Student: The target is immunity protein 51 of a polymorphic toxin system, from Hyphomicrobiales: MSRYTITLLKGERTDDEAVIGFDPPLRTFFLQGFDTDDDFGSPEIWLGTLLEEFPTLEGVIEAARRQGYEVRGLERADMIALLAEAGHDYEPSIAEKLGFIL

The starting minibinder has 89 residues: SKMMNLVKKMLKKMIKYVEKLYKKSKGKKKAKAKLVLKLLYTFEKKIDGFTDKEARDAFIVLVAQALQIFKDDPKVFKNLEHFPKPFIQ

In silico complex, binder last:
Amino acid sequence: MSRYTITLLKGERTDDEAVIGFDPPLRTFFLQGFDTDDDFGSPEIWLGTLLEEFPTLEGVIEAARRQGYEVRGLERADMIALLAEAGHDYEPSIAEKLGFIL
Amino acid sequence: SKMMNLVKKMLKKMIKYVEKLYKKSKGKKKAKAKLVLKLLYTFEKKIDGFTDKEARDAFIVLVAQALQIFKDDPKVFKNLEHFPKPFIQ
Repeated sequence: MSRYTITLLKGERTDDEAVIGFDPPLRTFFLQGFDTDDDFGSPEIWLGTLLEEFPTLEGVIEAARRQGYEVRGLERADMIALLAEAGHDYEPSIAEKLGFIL
Repeated sequence: SKMMNLVKKMLKKMIKYVEKLYKKSKGKKKAKAKLVLKLLYTFEKKIDGFTDKEARDAFIVLVAQALQIFKDDPKVFKNLEHFPKPFIQ
């Protein structure tokens, strides 16, 4: 799993420790930001928790925008590395192969 | 191994949460909890046959399936999101 630090904006709030990445077991781009102070550090926004939910980087960024978040600080080198990782062929997990998934 | 022990720990915590949810719920929510429990119990029975990577990846996928099952129940959905967190950081 790759994770790249980004900046998320929501209105006047800024999180410069937010993350964007690709989750190989789920074959989805993911995005998390605005961690809370609960025991789990739950993020206010967490996109990409469902199997194959966001197959494209643009898709997860647009989903964040629709919720009022703006993504900044994803450098070109990090974007290239992220897209290269997402471009690999990932086999289904053993849970999928054995039919544990509905 | 440390990874397998962590997967088993989080699996036990998730089973405990969904069992409580099943006992307290009615109707569609109870049926959804029962379905998730069947998946979790099946995984628990087979986990010792998996490698560390297989177990971690399969648990992440199983939680995603539970999230999909409870997609229309925001409170349960949010509570379930915490279970894979140690493996996603």

Where do they meet?

Tutor: Binder helices 2 and 3 and their connecting loop cover a hydrophobic patch formed by target I94, A95, L98 and F100 to L102. Helix 3 also lies against target P25 and L26, while helix 4 reaches target M1, R3, W46, L50 and the loop around F40. All structures and binding outcomes here come from computed predictions, not measurements.

Student: What does K85->Y do in binder helix 4?

Tutor: It is predicted to be harmful. The lysine hydrogen-bonds to the backbone of target F40 and G41. Losing its charged amine may matter, but the variant has no reliable pose to confirm that.

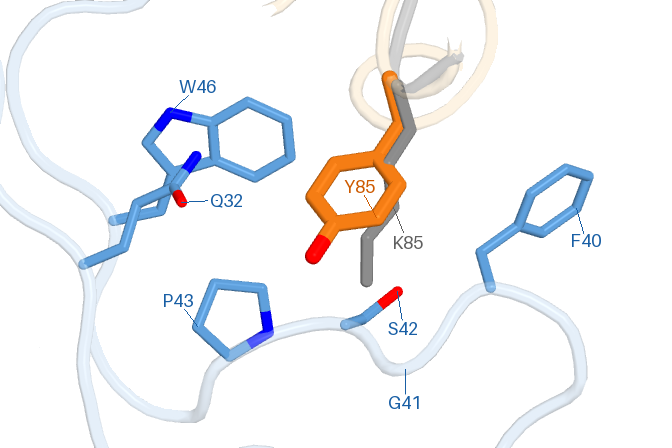
K85->Y near target F40, G41 and W46, with the old side chain gray, the new one orange and target residues blue. Throughout, dashed lines are the polar contacts of just the one model drawn; only those that persist from model to model count as bonds in the text.

Student: And A64->L + F77->Y + I88->Y?

Tutor: This comes out behind in the prediction. Originally, binder A64 touches target L26, F77 touches target L50, and I88 touches target M1 and W46. All three grow, so crowding is plausible, but the placement is uncertain and no single edit can be blamed.

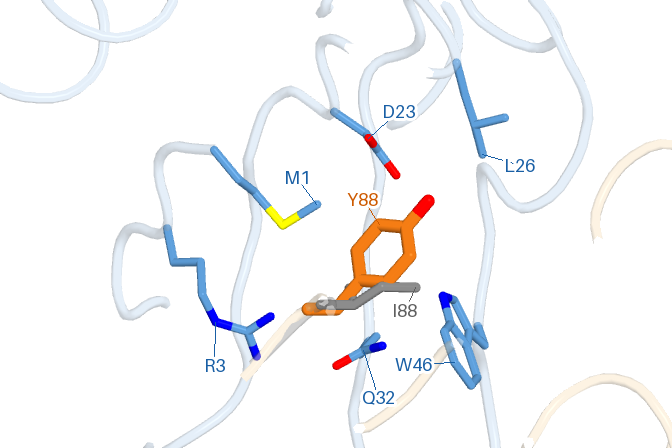
I88->Y, overlaid on the earlier pose, near target M1, R3 and W46.

Student: What about T42->I + F50->W, in helix 2 and the following loop?

Tutor: The pair is predicted to be harmless, with no gain. Position 42 still meets target F100, and position 50 still meets target I94 and L98, although binder Q65 and H82 lose their hydrogen bonds. The start remains the running best.

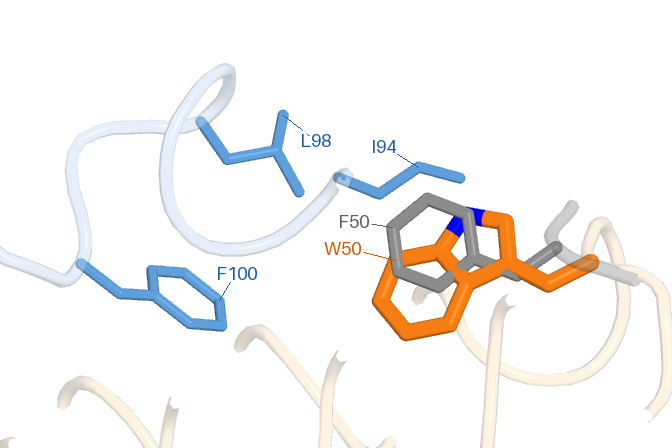
F50->W beside target I94, L98 and F100.

Student: How does A64->V + Q89->W fare?

Tutor: It falls far behind in the prediction. Binder A64 rests on target L26, whereas the terminal Q89 only grazes target R3. Branched valine may fit poorly in alanine's space, but the pose is unreliable and tryptophan could share the blame.

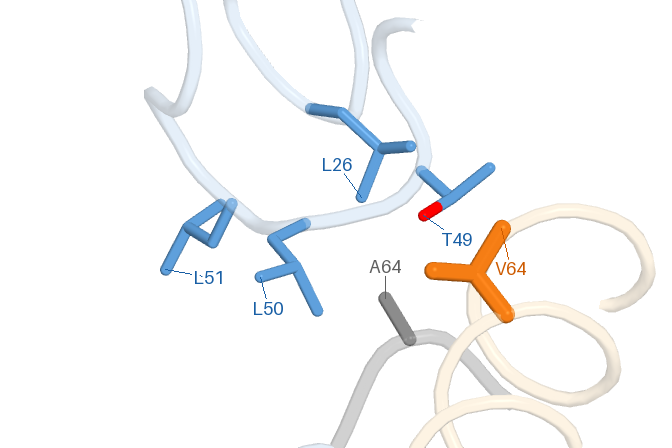
A64->V near target L26, L50 and L51.

Student: Suppose we take Q68->F + F77->W + Q89->Y?

Tutor: That is predicted to be harmful. Target L50 originally supports binder F77 and brushes Q68, while Q89 hardly reaches target R3. Larger rings could bury more surface, but no dependable arrangement emerges to explain the result.

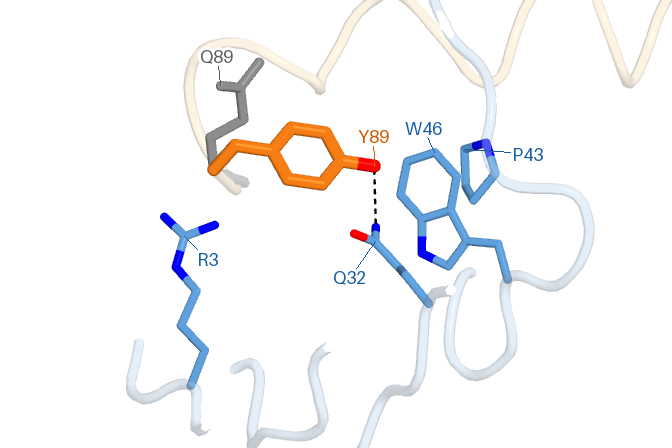
Q89->Y near target R3, Q32 and W46.

Student: And F50->I alone?

Tutor: It is predicted to be very harmful. Binder F50 covers target I94 and L98, and with isoleucine the binder cannot be placed confidently. Since tryptophan keeps those contacts, this loop position may need the reach of an aromatic ring.

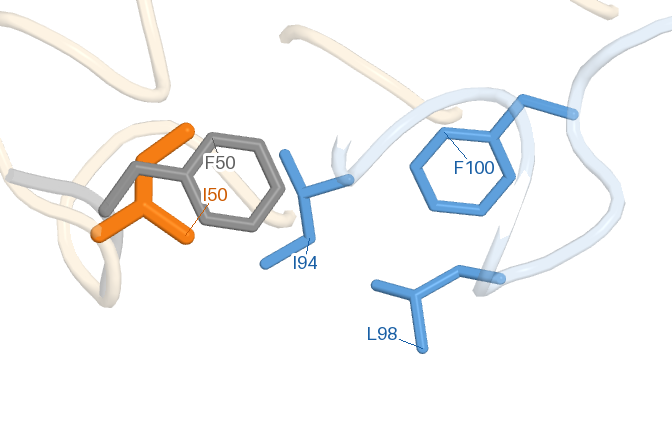
F50->I, overlaid on the earlier pose, beside target I94, L98 and F100.

Student: What happens with D57->Q + H82->F?

Tutor: The variant comes out far behind in the prediction. Binder D57 lies against target P25, and H82 touches target F40 and hydrogen-bonds to S42. Phenylalanine's side chain cannot make that bond, but with two edits and an uncertain pose the cause stays open.

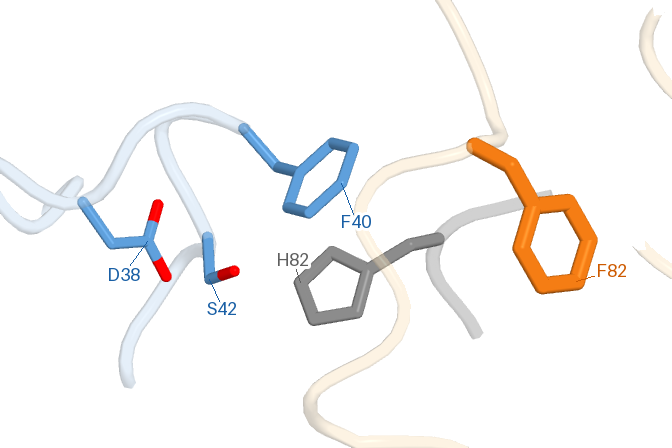
H82->F, overlaid on the earlier pose, near target D38, F40 and S42.

Student: And T42->I + Q65->K?

Tutor: The prediction puts it behind. Binder T42 meets target F100, while Q65 touches target I101 and hydrogen-bonds to the L102 backbone. The new contacts are unresolved. T42->I also appears in a harmless pair, so suspicion leans toward placing a charge beside hydrophobic residues.

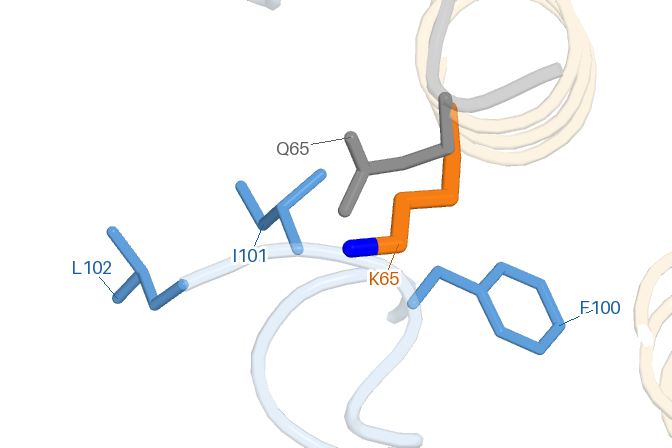
Q65->K beside target F100, I101 and L102.

Student: What does K85->W do?

Tutor: It is predicted to be helpful and gives the new running best. Tryptophan keeps a hydrogen bond to the target F40 backbone, gives up the one to G41, and lies across target F40 to P43 and W46. That broad surface probably offers packing that slender lysine lacks.

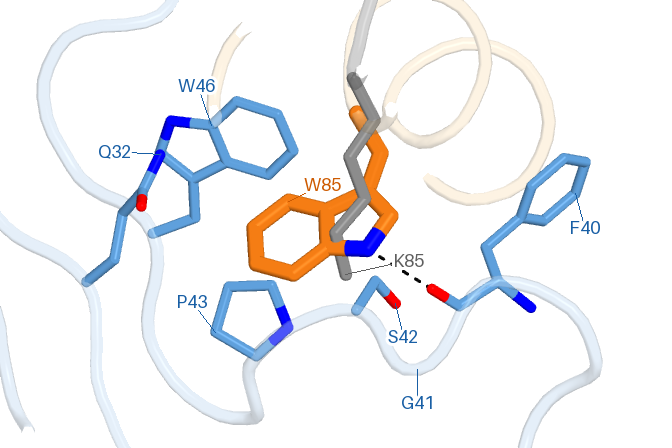
K85->W against target F40 to P43 and W46.

Student: From there, W85->Y + I88->S?

Tutor: The pair comes out ahead in the prediction, and both edits carry forward. Tyrosine covers the same patch, bonding to the target G41 backbone instead. Serine loses target M1, keeps W46 and the backbone bond to R3, and adds a hydrogen bond to target Q32. Binder P86 also gains target F40. Since tyrosine alone trails the starting lysine, serine may drive the gain, though no variant isolates it.

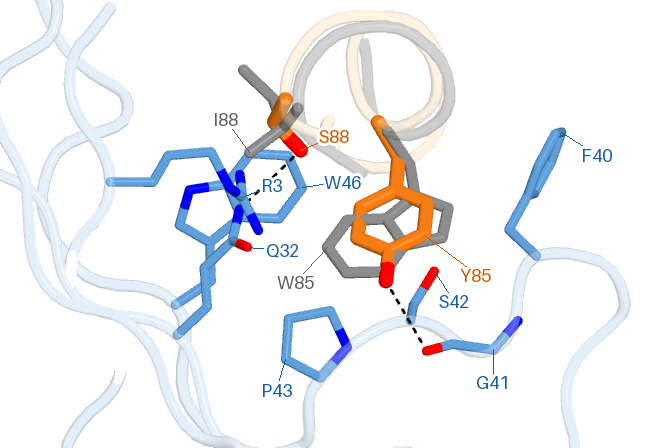
W85->Y + I88->S near target R3, Q32, G41 and W46.

Student: What about the neighboring edit F87->W?

Tutor: It is predicted to be harmful. Binder F87 only brushes target M1, and tryptophan finds no consistent partner. Binder E81 gains target W46, but M10 and Y85 lose target F40, and K71 loses target L50, suggesting an indirect disturbance.

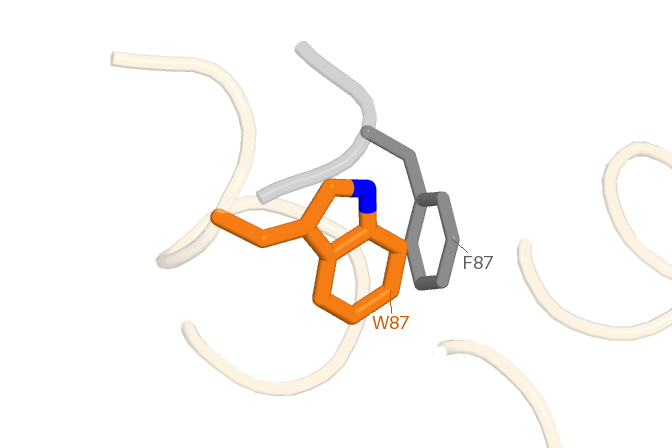
F87->W, with the old binder overlaid on the new pose and no target residue close enough to draw.

Student: And L39->Y in helix 2?

Tutor: It comes out about level in the prediction and is not kept. Leucine sits against target I101, whereas tyrosine skims G99 to I101. Binder L35 and Q65 lose target L102, and K46 shifts from target F100 to L98, so this edge seems to tolerate some rearrangement.

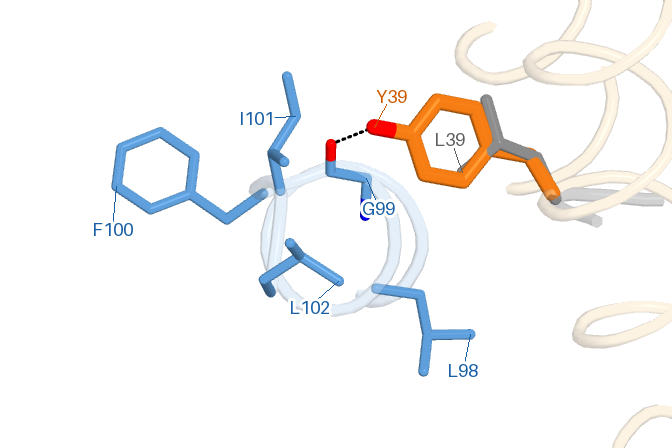
L39->Y beside target G99, F100 and I101.

Student: How does E54->Y + Y85->L do?

Tutor: It is predicted to be very harmful, leaving no trustworthy pose. Binder E54 touches target I94, and Y85 spans the target's F40 loop and W46. Leucine lacks the flat face that seems to suit that patch, although the bulk added at 54 could also matter.

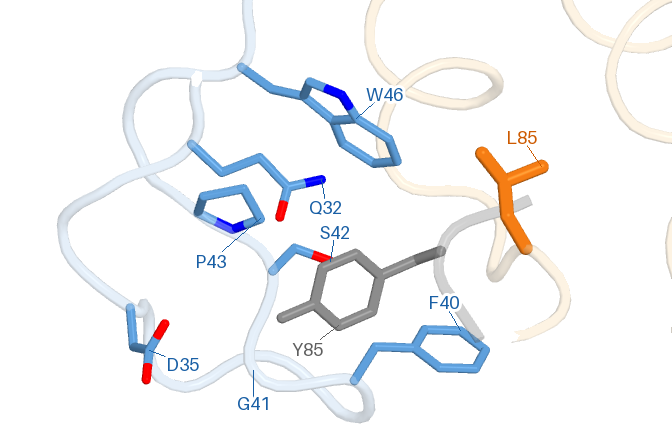
Y85->L, overlaid on the earlier pose, near target F40, P43 and W46.

Student: And F50->L + E81->H + P86->H?

Tutor: Together they come out behind in the prediction. H81 turns glancing contacts with target W46 and T49 into packing and a hydrogen bond to T49. However, binder L50 only grazes target I94, where phenylalanine covers I94, L98 and F100, and H86 loses proline's contact with target F40. Those losses may outweigh the gain, consistent with F50->I.

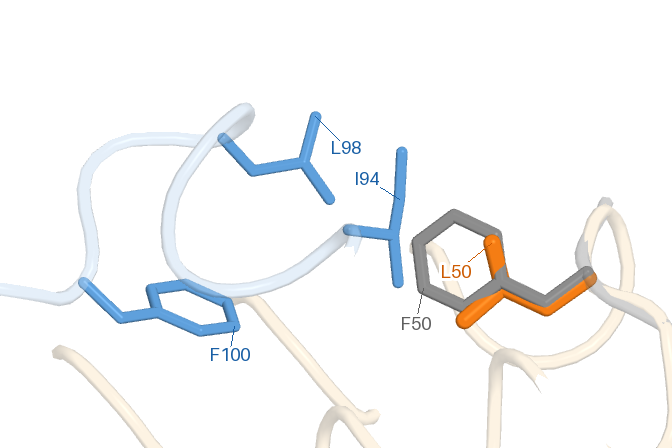
F50->L beside target I94, L98 and F100.

Student: What does A58->Y do in helix 3?

Tutor: The prediction puts it far behind. Alanine lightly touches target I94 and A95, and the tyrosine variant has no settled placement. A light contact need not mean spare room, and the ring probably cannot fit against the target helix.

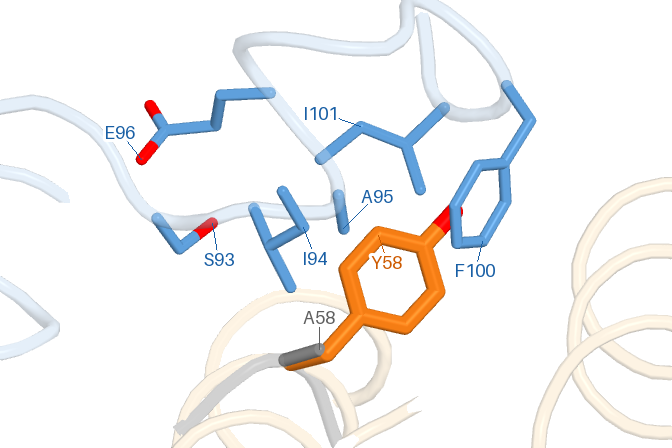
A58->Y, overlaid on the earlier pose, near target I94, A95 and E96.

Student: And H82->K?

Tutor: This edit is predicted to be helpful and joins the running best. Both side chains rest on target F40, so the contacts do not explain the gain. Attraction to nearby target D38 is possible, but only an inference.

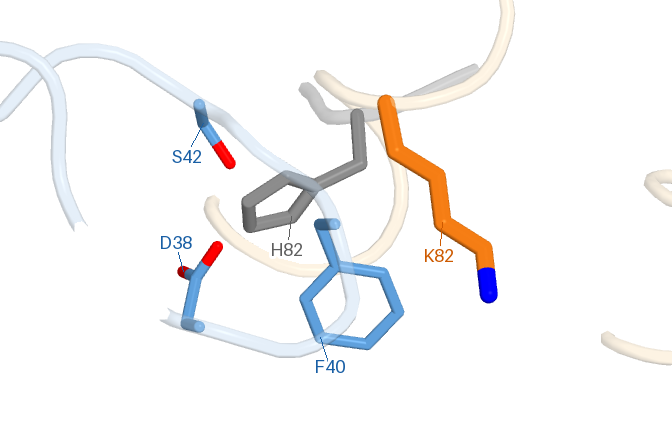
H82->K near target D38, F40 and S42.

Student: What about I60->Y in helix 3?

Tutor: It is predicted to be very harmful. Isoleucine sits on target P25 and L26. Tyrosine keeps L26 and reaches target M1 and D23 but leaves P25, and binder K78 loses its bond to the target P43 backbone. A compact hydrophobic side chain seems to fit better.

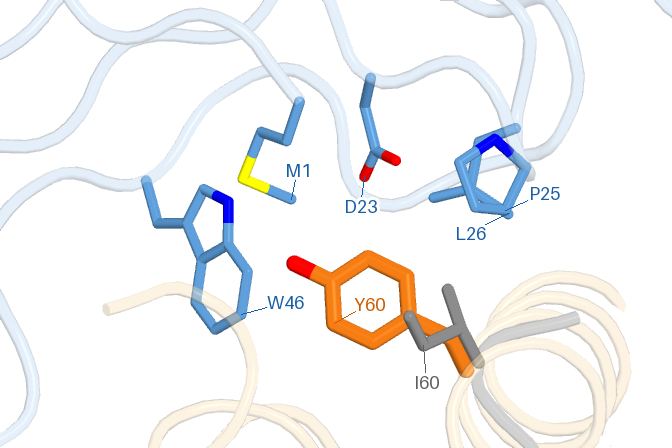
I60->Y among target M1, D23, P25 and L26.

Student: How about K46->M + E81->K + Y85->F?

Tutor: That comes out ahead in the prediction and becomes the running best. M46 settles against target L98, which lysine only brushes, plausibly a better hydrophobic match. K81 packs against target W46 and T49, which glutamate merely skims, and hydrogen-bonds to the W46 backbone. F85 covers target F40 to P43 and W46 without a hydroxyl. The credit cannot be divided among them.

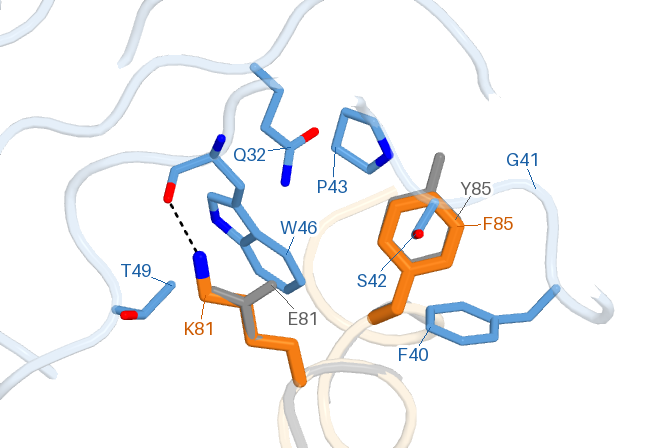
Y85->F + E81->K near target F40, P43, W46 and T49.

Student: And L35->Q + A64->S + L67->K?

Tutor: The set is predicted to be very harmful. Position 35 grazes target L102 either way. S64 trades packing against target L26 and L50 for a bond to the L51 backbone. K67 keeps target T49 and adds L50, while binder K71 loses target L50 and K81 loses T49. Polar groups may suit this leucine-rich surface poorly, though no edit is isolated.

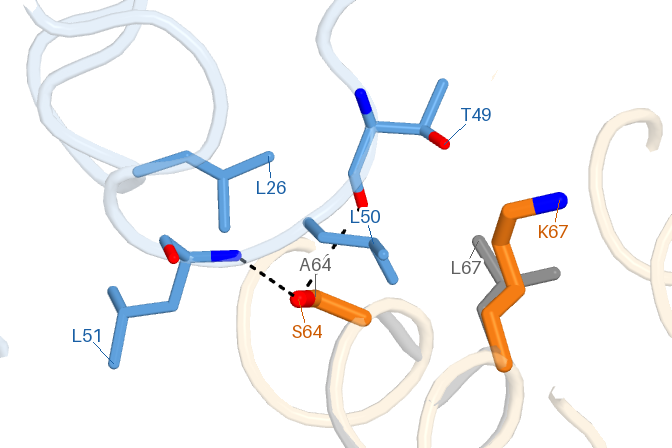
A64->S + L67->K near target L26, T49, L50 and L51.

Student: Which design is best overall?

Tutor: The one carrying K46->M + E81->K + H82->K + K85->F + I88->S, which comes out far ahead of the start in the prediction and has a confidently modelled interface: SKMMNLVKKMLKKMIKYVEKLYKKSKGKKKAKAKLVLKLLYTFEKMIDGFTDKEARDAFIVLVAQALQIFKDDPKVFKNLKKFPFPFSQ

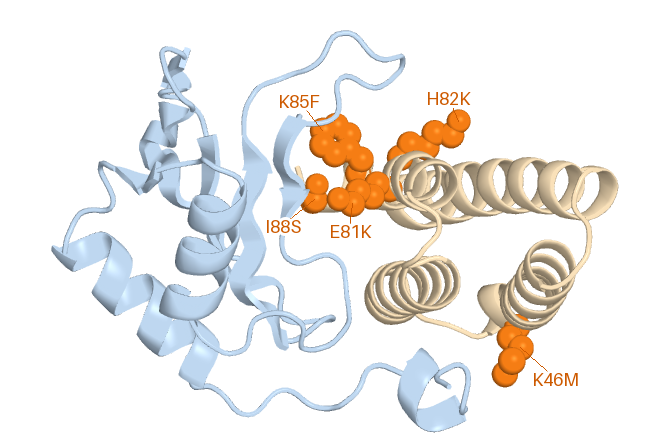
The final complex, with the target pale blue, the binder pale orange and side chains that differ from the start as orange spheres.

Student: So what does this target want from a binder?

Tutor: The predictions favor hydrophobic cover over target I94, L98 and F100, with an aromatic ring at binder position 50, supported by L39, F43, M46 and L62. Along helix 3, they favor alanines at 58 and 64, compact I60 and V61 against target P25, and uncharged Q65 beside target I101.

In helix 4, they favor an aromatic ring at 85 across the target's F40 loop and W46, though its benefit depends on the ring and its neighbors. Around it sit lysines at 81 and 82, and a serine at 88 that bonds to target R3 and Q32. The evidence for 46, 64, 65, 81 and 88 comes only from combined edits.

The predictions argue against bulky rings at 58 and 60, aliphatic replacements at 50, tryptophan at 87 and, less certainly, new polar side chains on helix 3 facing target L26 and L50.